Scientist: A tyrosine on a helix stands out at this site on the target, the UPF0102 protein GPUN_2166 from Alteromonadaceae.

The target sequence is: MQSDTKHDQGKRAGQVAESKAKHYLESQGLRFIMQNFRVPQGEIDLIFKDMQQWVFVEVKYRGSSIRGHAAEYFTASKRSKMNKAIMCFLQQRNLNIHHTSLRIDVIAIDDTKLTWLDSV

The starting minibinder, 93 residues long, is: MSETEEMEKLVEDFLKSKGIKNVKAIAFIRPNGDIHIIVPDLSEEKKEEIDKLKKSGEFKELFKLFDEFLEKRGGKPSYEVRIIENQAVIVIQ

Modelled complex:
Amino acid sequence: MQSDTKHDQGKRAGQVAESKAKHYLESQGLRFIMQNFRVPQGEIDLIFKDMQQWVFVEVKYRGSSIRGHAAEYFTASKRSKMNKAIMCFLQQRNLNIHHTSLRIDVIAIDDTKLTWLDSV
Amino acid sequence: MSETEEMEKLVEDFLKSKGIKNVKAIAFIRPNGDIHIIVPDLSEEKKEEIDKLKKSGEFKELFKLFDEFLEKRGGKPSYEVRIIENQAVIVIQ
Repeated sequence: MQSDTKHDQGKRAGQVAESKAKHYLESQGLRFIMQNFRVPQGEIDLIFKDMQQWVFVEVKYRGSSIRGHAAEYFTASKRSKMNKAIMCFLQQRNLNIHHTSLRIDVIAIDDTKLTWLDSV
Repeated sequence: MSETEEMEKLVEDFLKSKGIKNVKAIAFIRPNGDIHIIVPDLSEEKKEEIDKLKKSGEFKELFKLFDEFLEKRGGKPSYEVRIIENQAVIVIQ
């Protein structure tokens, strides 16, 4: 099995960013549930509980080149796919979206700088 | 060595000096400038040891090192040590 060195570096950087995001959110009192939930319709990087509320997290990893606004962290297309994955997740757990407290958060990590956008 | 890597090492070295070995520290900088240094994956024994250091006031030794390291920020930072789940968190603000 062989893979491109550039592809491997990007995959490891993404895994490192997700691990850092996980540790940070746990340090803030969120309870980790799972990571890398994937369905054909979309995916969710990290899933937590904040007391009774489900927290679905998108992790953005960028080099030092991005000076972004909130829109650059979470595009409409990415949000749509994530919403579909959330619906699948809730359905698998027999949860009704209309009676389930939930939010979507974004964690953006640029080296050691961490931005947490809650309830996007 | 970056500023955050130096702070991580200060935490790791401090804990080692208190007999708490084989720990890793991970530093994050928030947009408002607050610094969070996380020591994850602690065993129950290490959590108890760190909690003891917190209650004894021994973390003041580490805070003095941070005061010297952060001298150019202006003002005096405030420090808090939190123990959450299997982690210790040093908050500098």

How do they meet?

Colleague: That tyrosine is Tyr24, and binder residues Phe28, Arg30, His36 and Ile38 gather around it. Alongside, the binder's first strand forms backbone hydrogen bonds with target Thr112 and Leu114. All structures and binding effects here are computed predictions, not experimental measurements.

Scientist: With that as the baseline, what happens with Phe28 to Leu, Ile38 to Gln and Ile84 to Ala in the binder?

Colleague: The design comes out far behind in the prediction, with no reliable placement. In the baseline, Phe28 on the first strand rests against target Lys20, Tyr24 and Leu114, Ile38 on the second meets Tyr24 and Ser27, and loop residue Ile84 only grazes the site. Lost hydrophobic packing is a plausible cause, though no single substitution can be blamed.

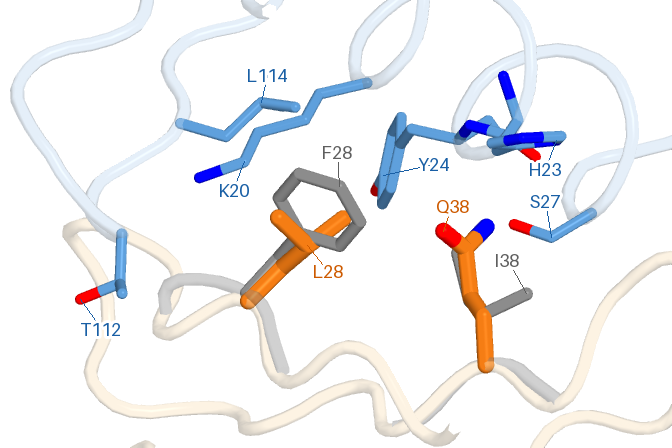
Phe28 to Leu and Ile38 to Gln are overlaid on the baseline pose near target Lys20, Tyr24, Ser27 and Leu114, with old side chains gray, new ones orange and target residues blue. The close-ups each come from a single predicted structure, whose polar contacts are dashed; some don't hold up in repeat predictions, and the text doesn't count them.

Scientist: What about Ile29 to Met with Gln87 to Arg?

Colleague: This pair also lands far behind. Binder Ile29 supplies those backbone bonds to the target, while Gln87, on the fourth strand, hydrogen-bonds to target Glu26 and the backbone of Ser27. The new pose is too uncertain to show what either replacement does.

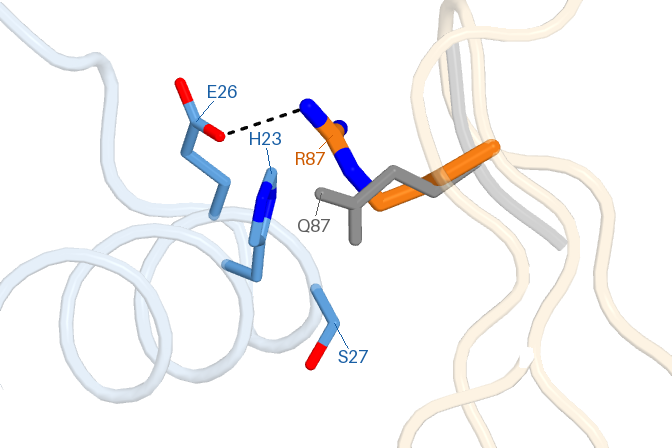
Gln87 to Arg is shown with target His23, Glu26 and Ser27.

Scientist: And Phe28 to Glu with Ile84 to Ser?

Colleague: The prediction puts it far behind, without a trustworthy pose. A carboxylate probably suits the Tyr24 and Leu114 surface of the target poorly, despite Lys20 nearby, but the loop substitution could contribute too.

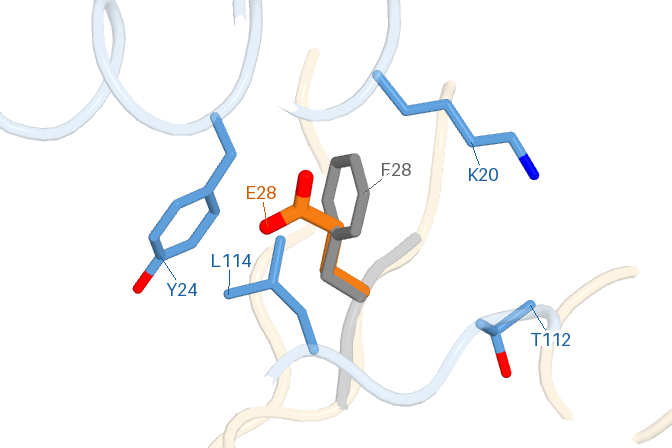
Phe28 to Glu is overlaid on the baseline pose beside target Lys20, Tyr24 and Leu114.

Scientist: How does Pro31 to Lys with Gln87 to Asn fare?

Colleague: It falls far behind. In a binder loop, Pro31 rests on target Thr115, whereas lysine reaches Arg67 and makes a backbone bond with Leu114. The shorter Asn87 loses glutamine's hydrogen bonds, and binder Arg30 loses its bond to the Leu114 backbone. The new contacts apparently do not compensate.

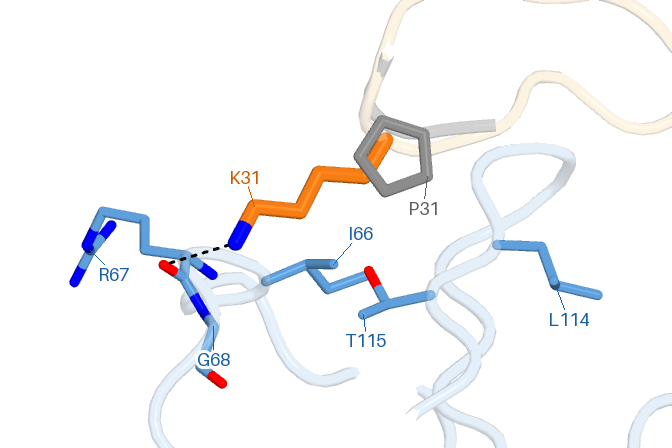
Pro31 to Lys appears with target Arg67, Leu114 and Thr115.

Scientist: Suppose we combine Phe28 to Met, Ile38 to Leu and Pro40 to Ala.

Colleague: That comes out far behind, and its placement is uncertain. Besides altering the packing around target Tyr24, it replaces the second-strand proline that lies against target His23. All the replacements are nonpolar, which suggests that shape matters as well as hydrophobicity.

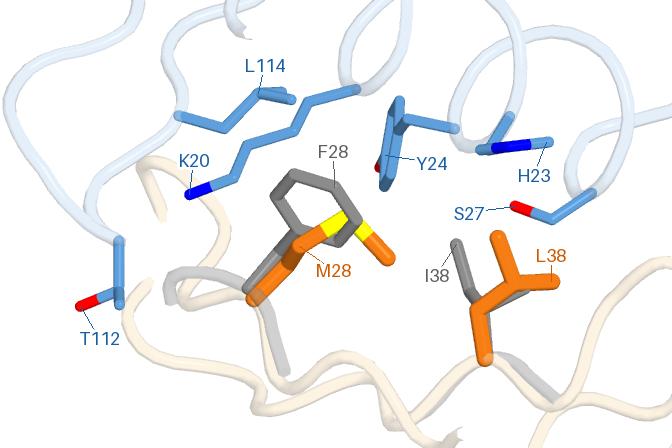
Phe28 to Met and Ile38 to Leu are overlaid on the baseline pose near target Tyr24, Ser27 and Leu114.

Scientist: What does Pro40 to Thr do alone?

Colleague: It comes out behind in the prediction. Threonine sits against target His23 just as proline does, so the contacts do not explain the drop.

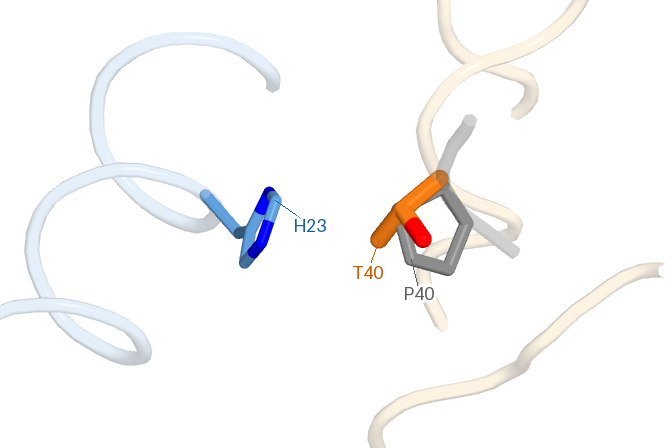
Pro40 to Thr is shown beside target His23.

Scientist: How about Ile38 to Val, Pro40 to Tyr and Ile84 to Met?

Colleague: This design comes out ahead and becomes the baseline. Binder Val38 keeps contact with target Ser27 but gives up Tyr24, Tyr40 lies against target His23, and Met84 still only brushes the site. An aromatic ring may pack well on histidine, although the gain belongs to the three substitutions together.

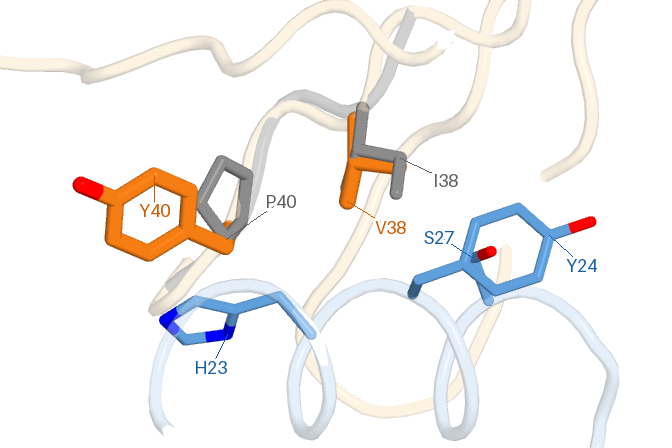
Ile38 to Val and Pro40 to Tyr appear with target His23, Tyr24 and Ser27.

Scientist: From there, what about Gln87 to Leu?

Colleague: It ends up far behind. In this baseline, glutamine hydrogen-bonds to the target backbone at His23 and Ser27. Leucine can only rest against Glu26 and Ser27, and binder Ile29 also loses contact with target Lys113. A greasy side chain may be ill suited to the polar end of this helix.

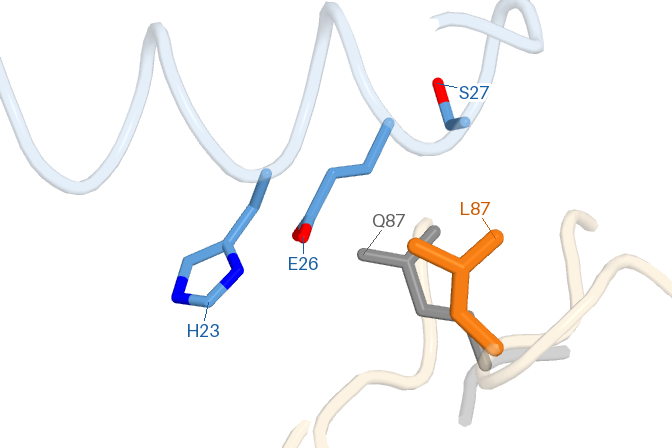
Gln87 to Leu is drawn with target His23, Glu26 and Ser27.

Scientist: And Arg30 to Lys with Asp41 to Glu?

Colleague: Far behind in the prediction, although both charges are preserved. Binder Arg30 packs against target Tyr24 and hydrogen-bonds to it, while lysine hardly reaches it. Loop position 41 skims target His23 either way, and the Ile29 contact with target Lys113 disappears. Arginine's flat guanidinium group may matter, but this pair does not isolate it.

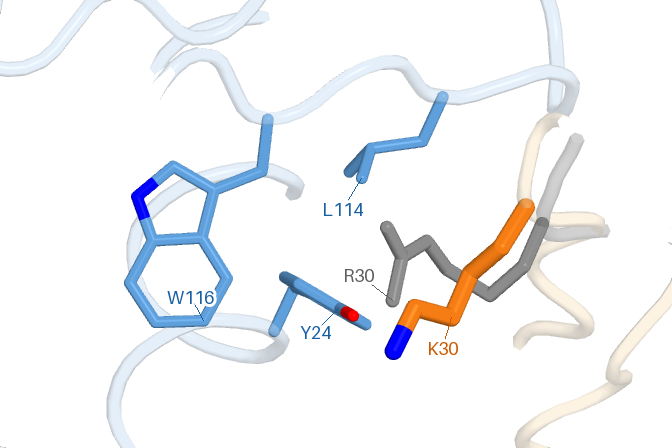
Arg30 to Lys is shown with target Tyr24, Leu114 and Trp116.

Scientist: What happens with Gln87 to Asp?

Colleague: The design drops far behind, with no dependable pose. Aspartate cannot donate hydrogen bonds as glutamine does, and its charge might repel target Glu26.

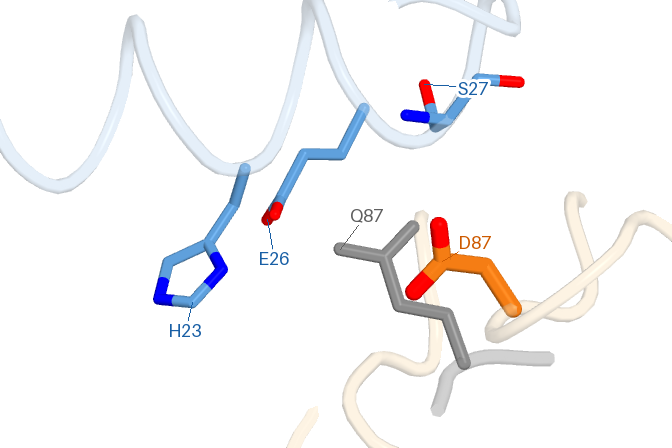
Gln87 to Asp appears near target His23, Glu26 and Ser27.

Scientist: And Asp41 to Ala?

Colleague: That comes out far behind too. A faint contact with target His23 goes, and binder Ile29 again slips off target Lys113. Such small changes do not readily explain so large an effect.

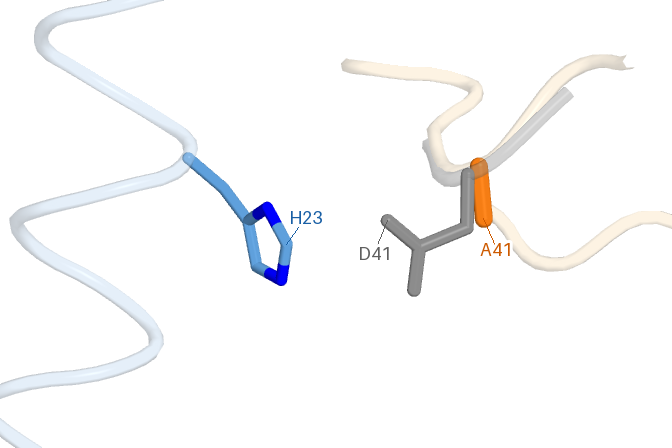
Asp41 to Ala is drawn with target His23.

Scientist: What of Ile29 to Val with Val89 to Leu?

Colleague: The prediction places it ahead, so both substitutions join the baseline. Val29 keeps the backbone bonds to target Thr112 and Leu114 without leaning on Lys113. Leu89, on the fourth strand, meets target Ser27 as valine does, and binder His36 gains a hydrogen bond to target Tyr24. The sheet may sit better against the helix, through either substitution or both.

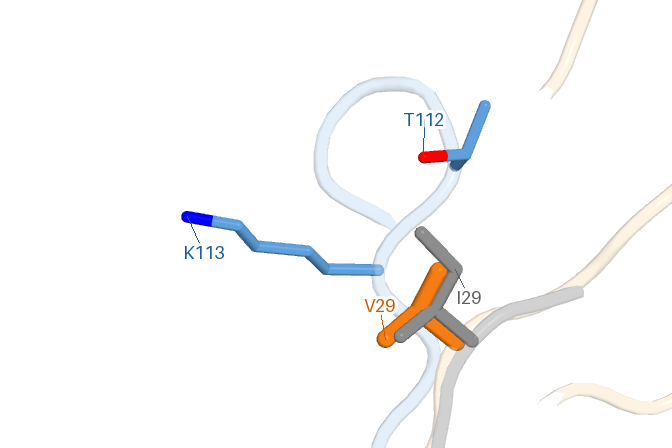
Ile29 to Val is shown beside target Thr112 and Lys113.

Scientist: How does Val29 to Ile with Tyr40 to Arg compare?

Colleague: It comes out behind. Ile29 regains target Lys113, Arg40 adds a hydrogen bond to target His23 while keeping the packing, and binder Ile26 also settles against His23. The contacts look richer and leave the setback unexplained.

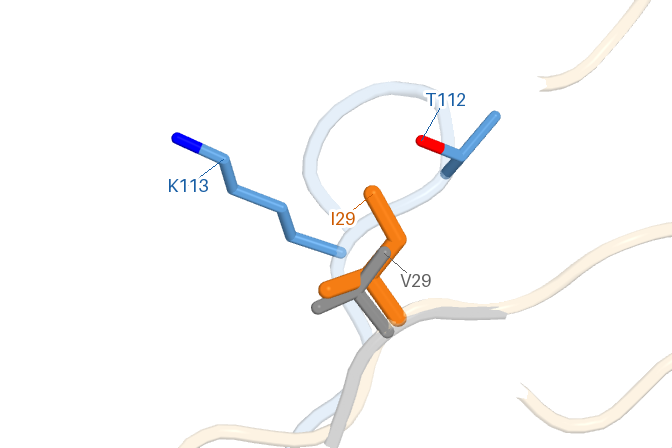
Val29 to Ile appears with target Thr112 and Lys113.

Scientist: What about Ile26 to Lys with Val29 to Phe?

Colleague: This one finishes far behind, in a different pose. First-strand position 26 moves from grazing target Lys20 and His23 to grazing Ala71 and Phe74. Position 29 trades its backbone bonds with target Thr112 and Leu114 for bonds with Arg79 and Asn83. Together, the substitutions seem to disfavor the original strand pairing.

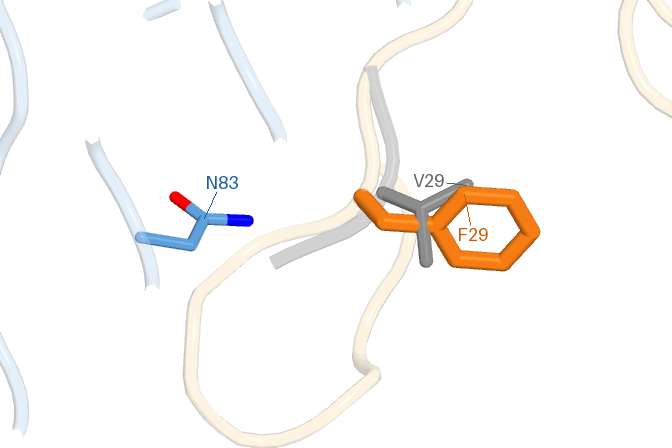
Val29 to Phe is shown near target Asn83, with the baseline binder overlaid on this design's pose.

Scientist: And Met84 to Gln?

Colleague: It trails far behind in the prediction. Met84 now rests on target Ser27, and glutamine keeps that contact while adding a bond to its backbone. Elsewhere, however, binder Arg30, His36 and Gln87 lose hydrogen bonds to target Leu114, Tyr24 and Glu26, respectively. The local gain may cost the wider fit.

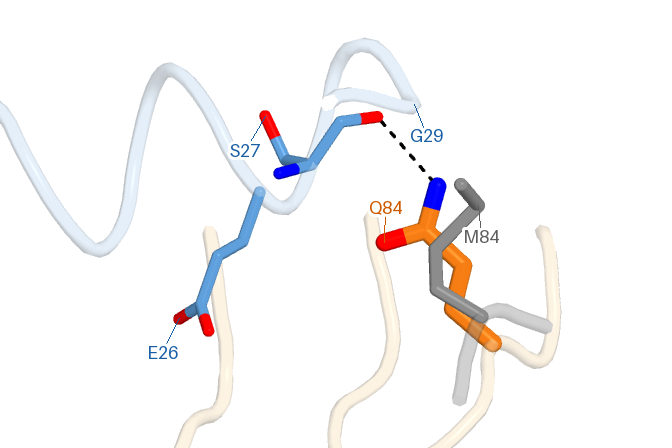
Met84 to Gln is drawn with target Glu26, Ser27 and Gly29.

Scientist: What does Asp41 to Gln do?

Colleague: It comes out about level, and the baseline keeps aspartate. Glutamine gives up the light touch on target His23, as alanine does, so losing that touch is unlikely to explain alanine's result.

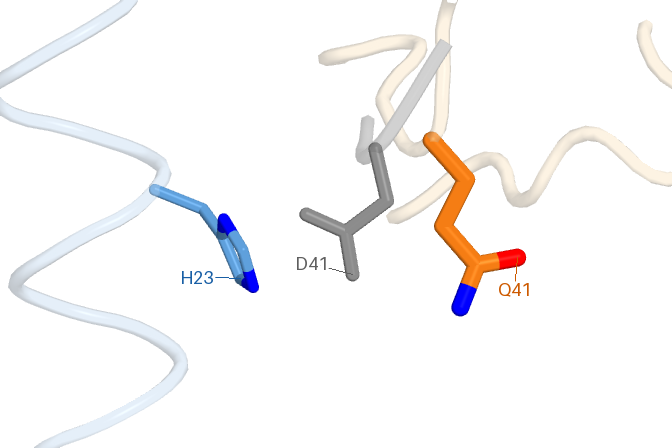
Asp41 to Gln is shown with target His23.

Scientist: And Tyr40 to Lys?

Colleague: The design comes out far behind. Lysine still lies against target His23, and binder Ile26 joins it, so no lost contact accounts for this. Taken with the threonine and arginine designs, it suggests that a ring is the better partner for this histidine.

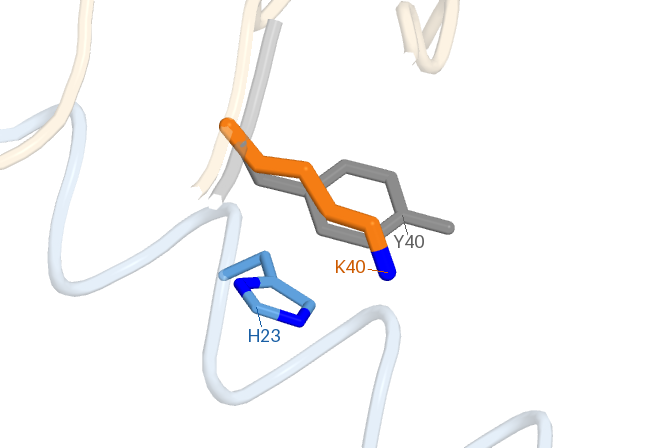
Tyr40 to Lys appears beside target His23.

Scientist: How about Phe28 to Ser?

Colleague: Far behind, with no convincing placement. This isolates position 28, where a small polar side chain presumably cannot bridge target Lys20 and Tyr24 on the helix and Leu114 on the strand as phenylalanine does.

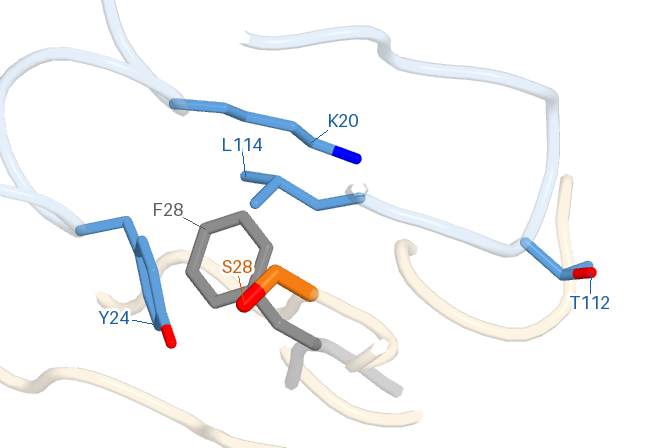
Phe28 to Ser is drawn with target Lys20, Tyr24 and Leu114.

Scientist: What happens with Gln87 to Ser?

Colleague: It comes out ahead in the prediction and is carried forward. Serine only brushes the target, giving up glutamine's hydrogen bonds to His23, Glu26 and Ser27. Binder Asn86 now bonds to target Glu26, although binder Asp41 draws near that like charge and His36 loses its bond to target Gln28. Serine's small size may let the neighboring loop settle, which could explain why the larger asparagine, in its paired design, brings no such benefit.

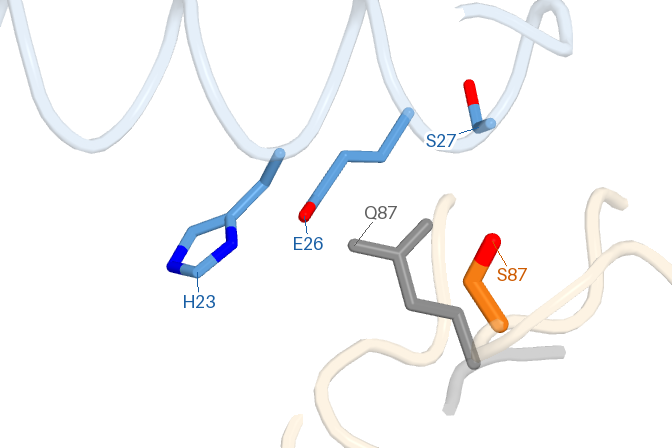
Gln87 to Ser is shown with target His23, Glu26 and Ser27.

Scientist: Which design is best overall?

Colleague: That one, which comes out far ahead of the start and has a confidently predicted interface. It carries Ile29 to Val, Ile38 to Val, Pro40 to Tyr, Ile84 to Met, Gln87 to Ser and Val89 to Leu.

Its sequence is: MSETEEMEKLVEDFLKSKGIKNVKAIAFVRPNGDIHIVVYDLSEEKKEEIDKLKKSGEFKELFKLFDEFLEKRGGKPSYEVRIMENSALIVIQ

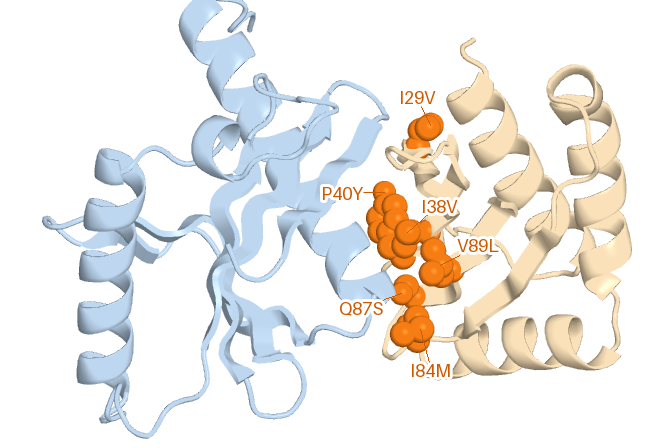
The final complex shows the target in pale blue and the binder in pale orange, with side chains that differ from the start as orange spheres.

Scientist: So what does this target want from a binder?

Colleague: The predictions favor a binder strand paired with target Thr112 and Leu114, carrying phenylalanine at 28, a beta-branched residue such as valine at 29, and arginine at 30, which joins His36 in hydrogen-bonding to target Tyr24. Along the target helix, they favor the binder's aromatic Tyr40 against His23 and its nonpolar Val38, Met84 and Leu89 around Ser27, though these gains come in combinations. Near target Glu26, they favor a small serine at binder position 87, with Asn86 supplying the hydrogen bond.

They argue against giving up the rings at 28 and 40, and against leucine or aspartate at 87, glutamine at 84 and alanine at 41. They also favor preserving the overall fit around target Tyr24 over adding a hydrogen bond at the rim.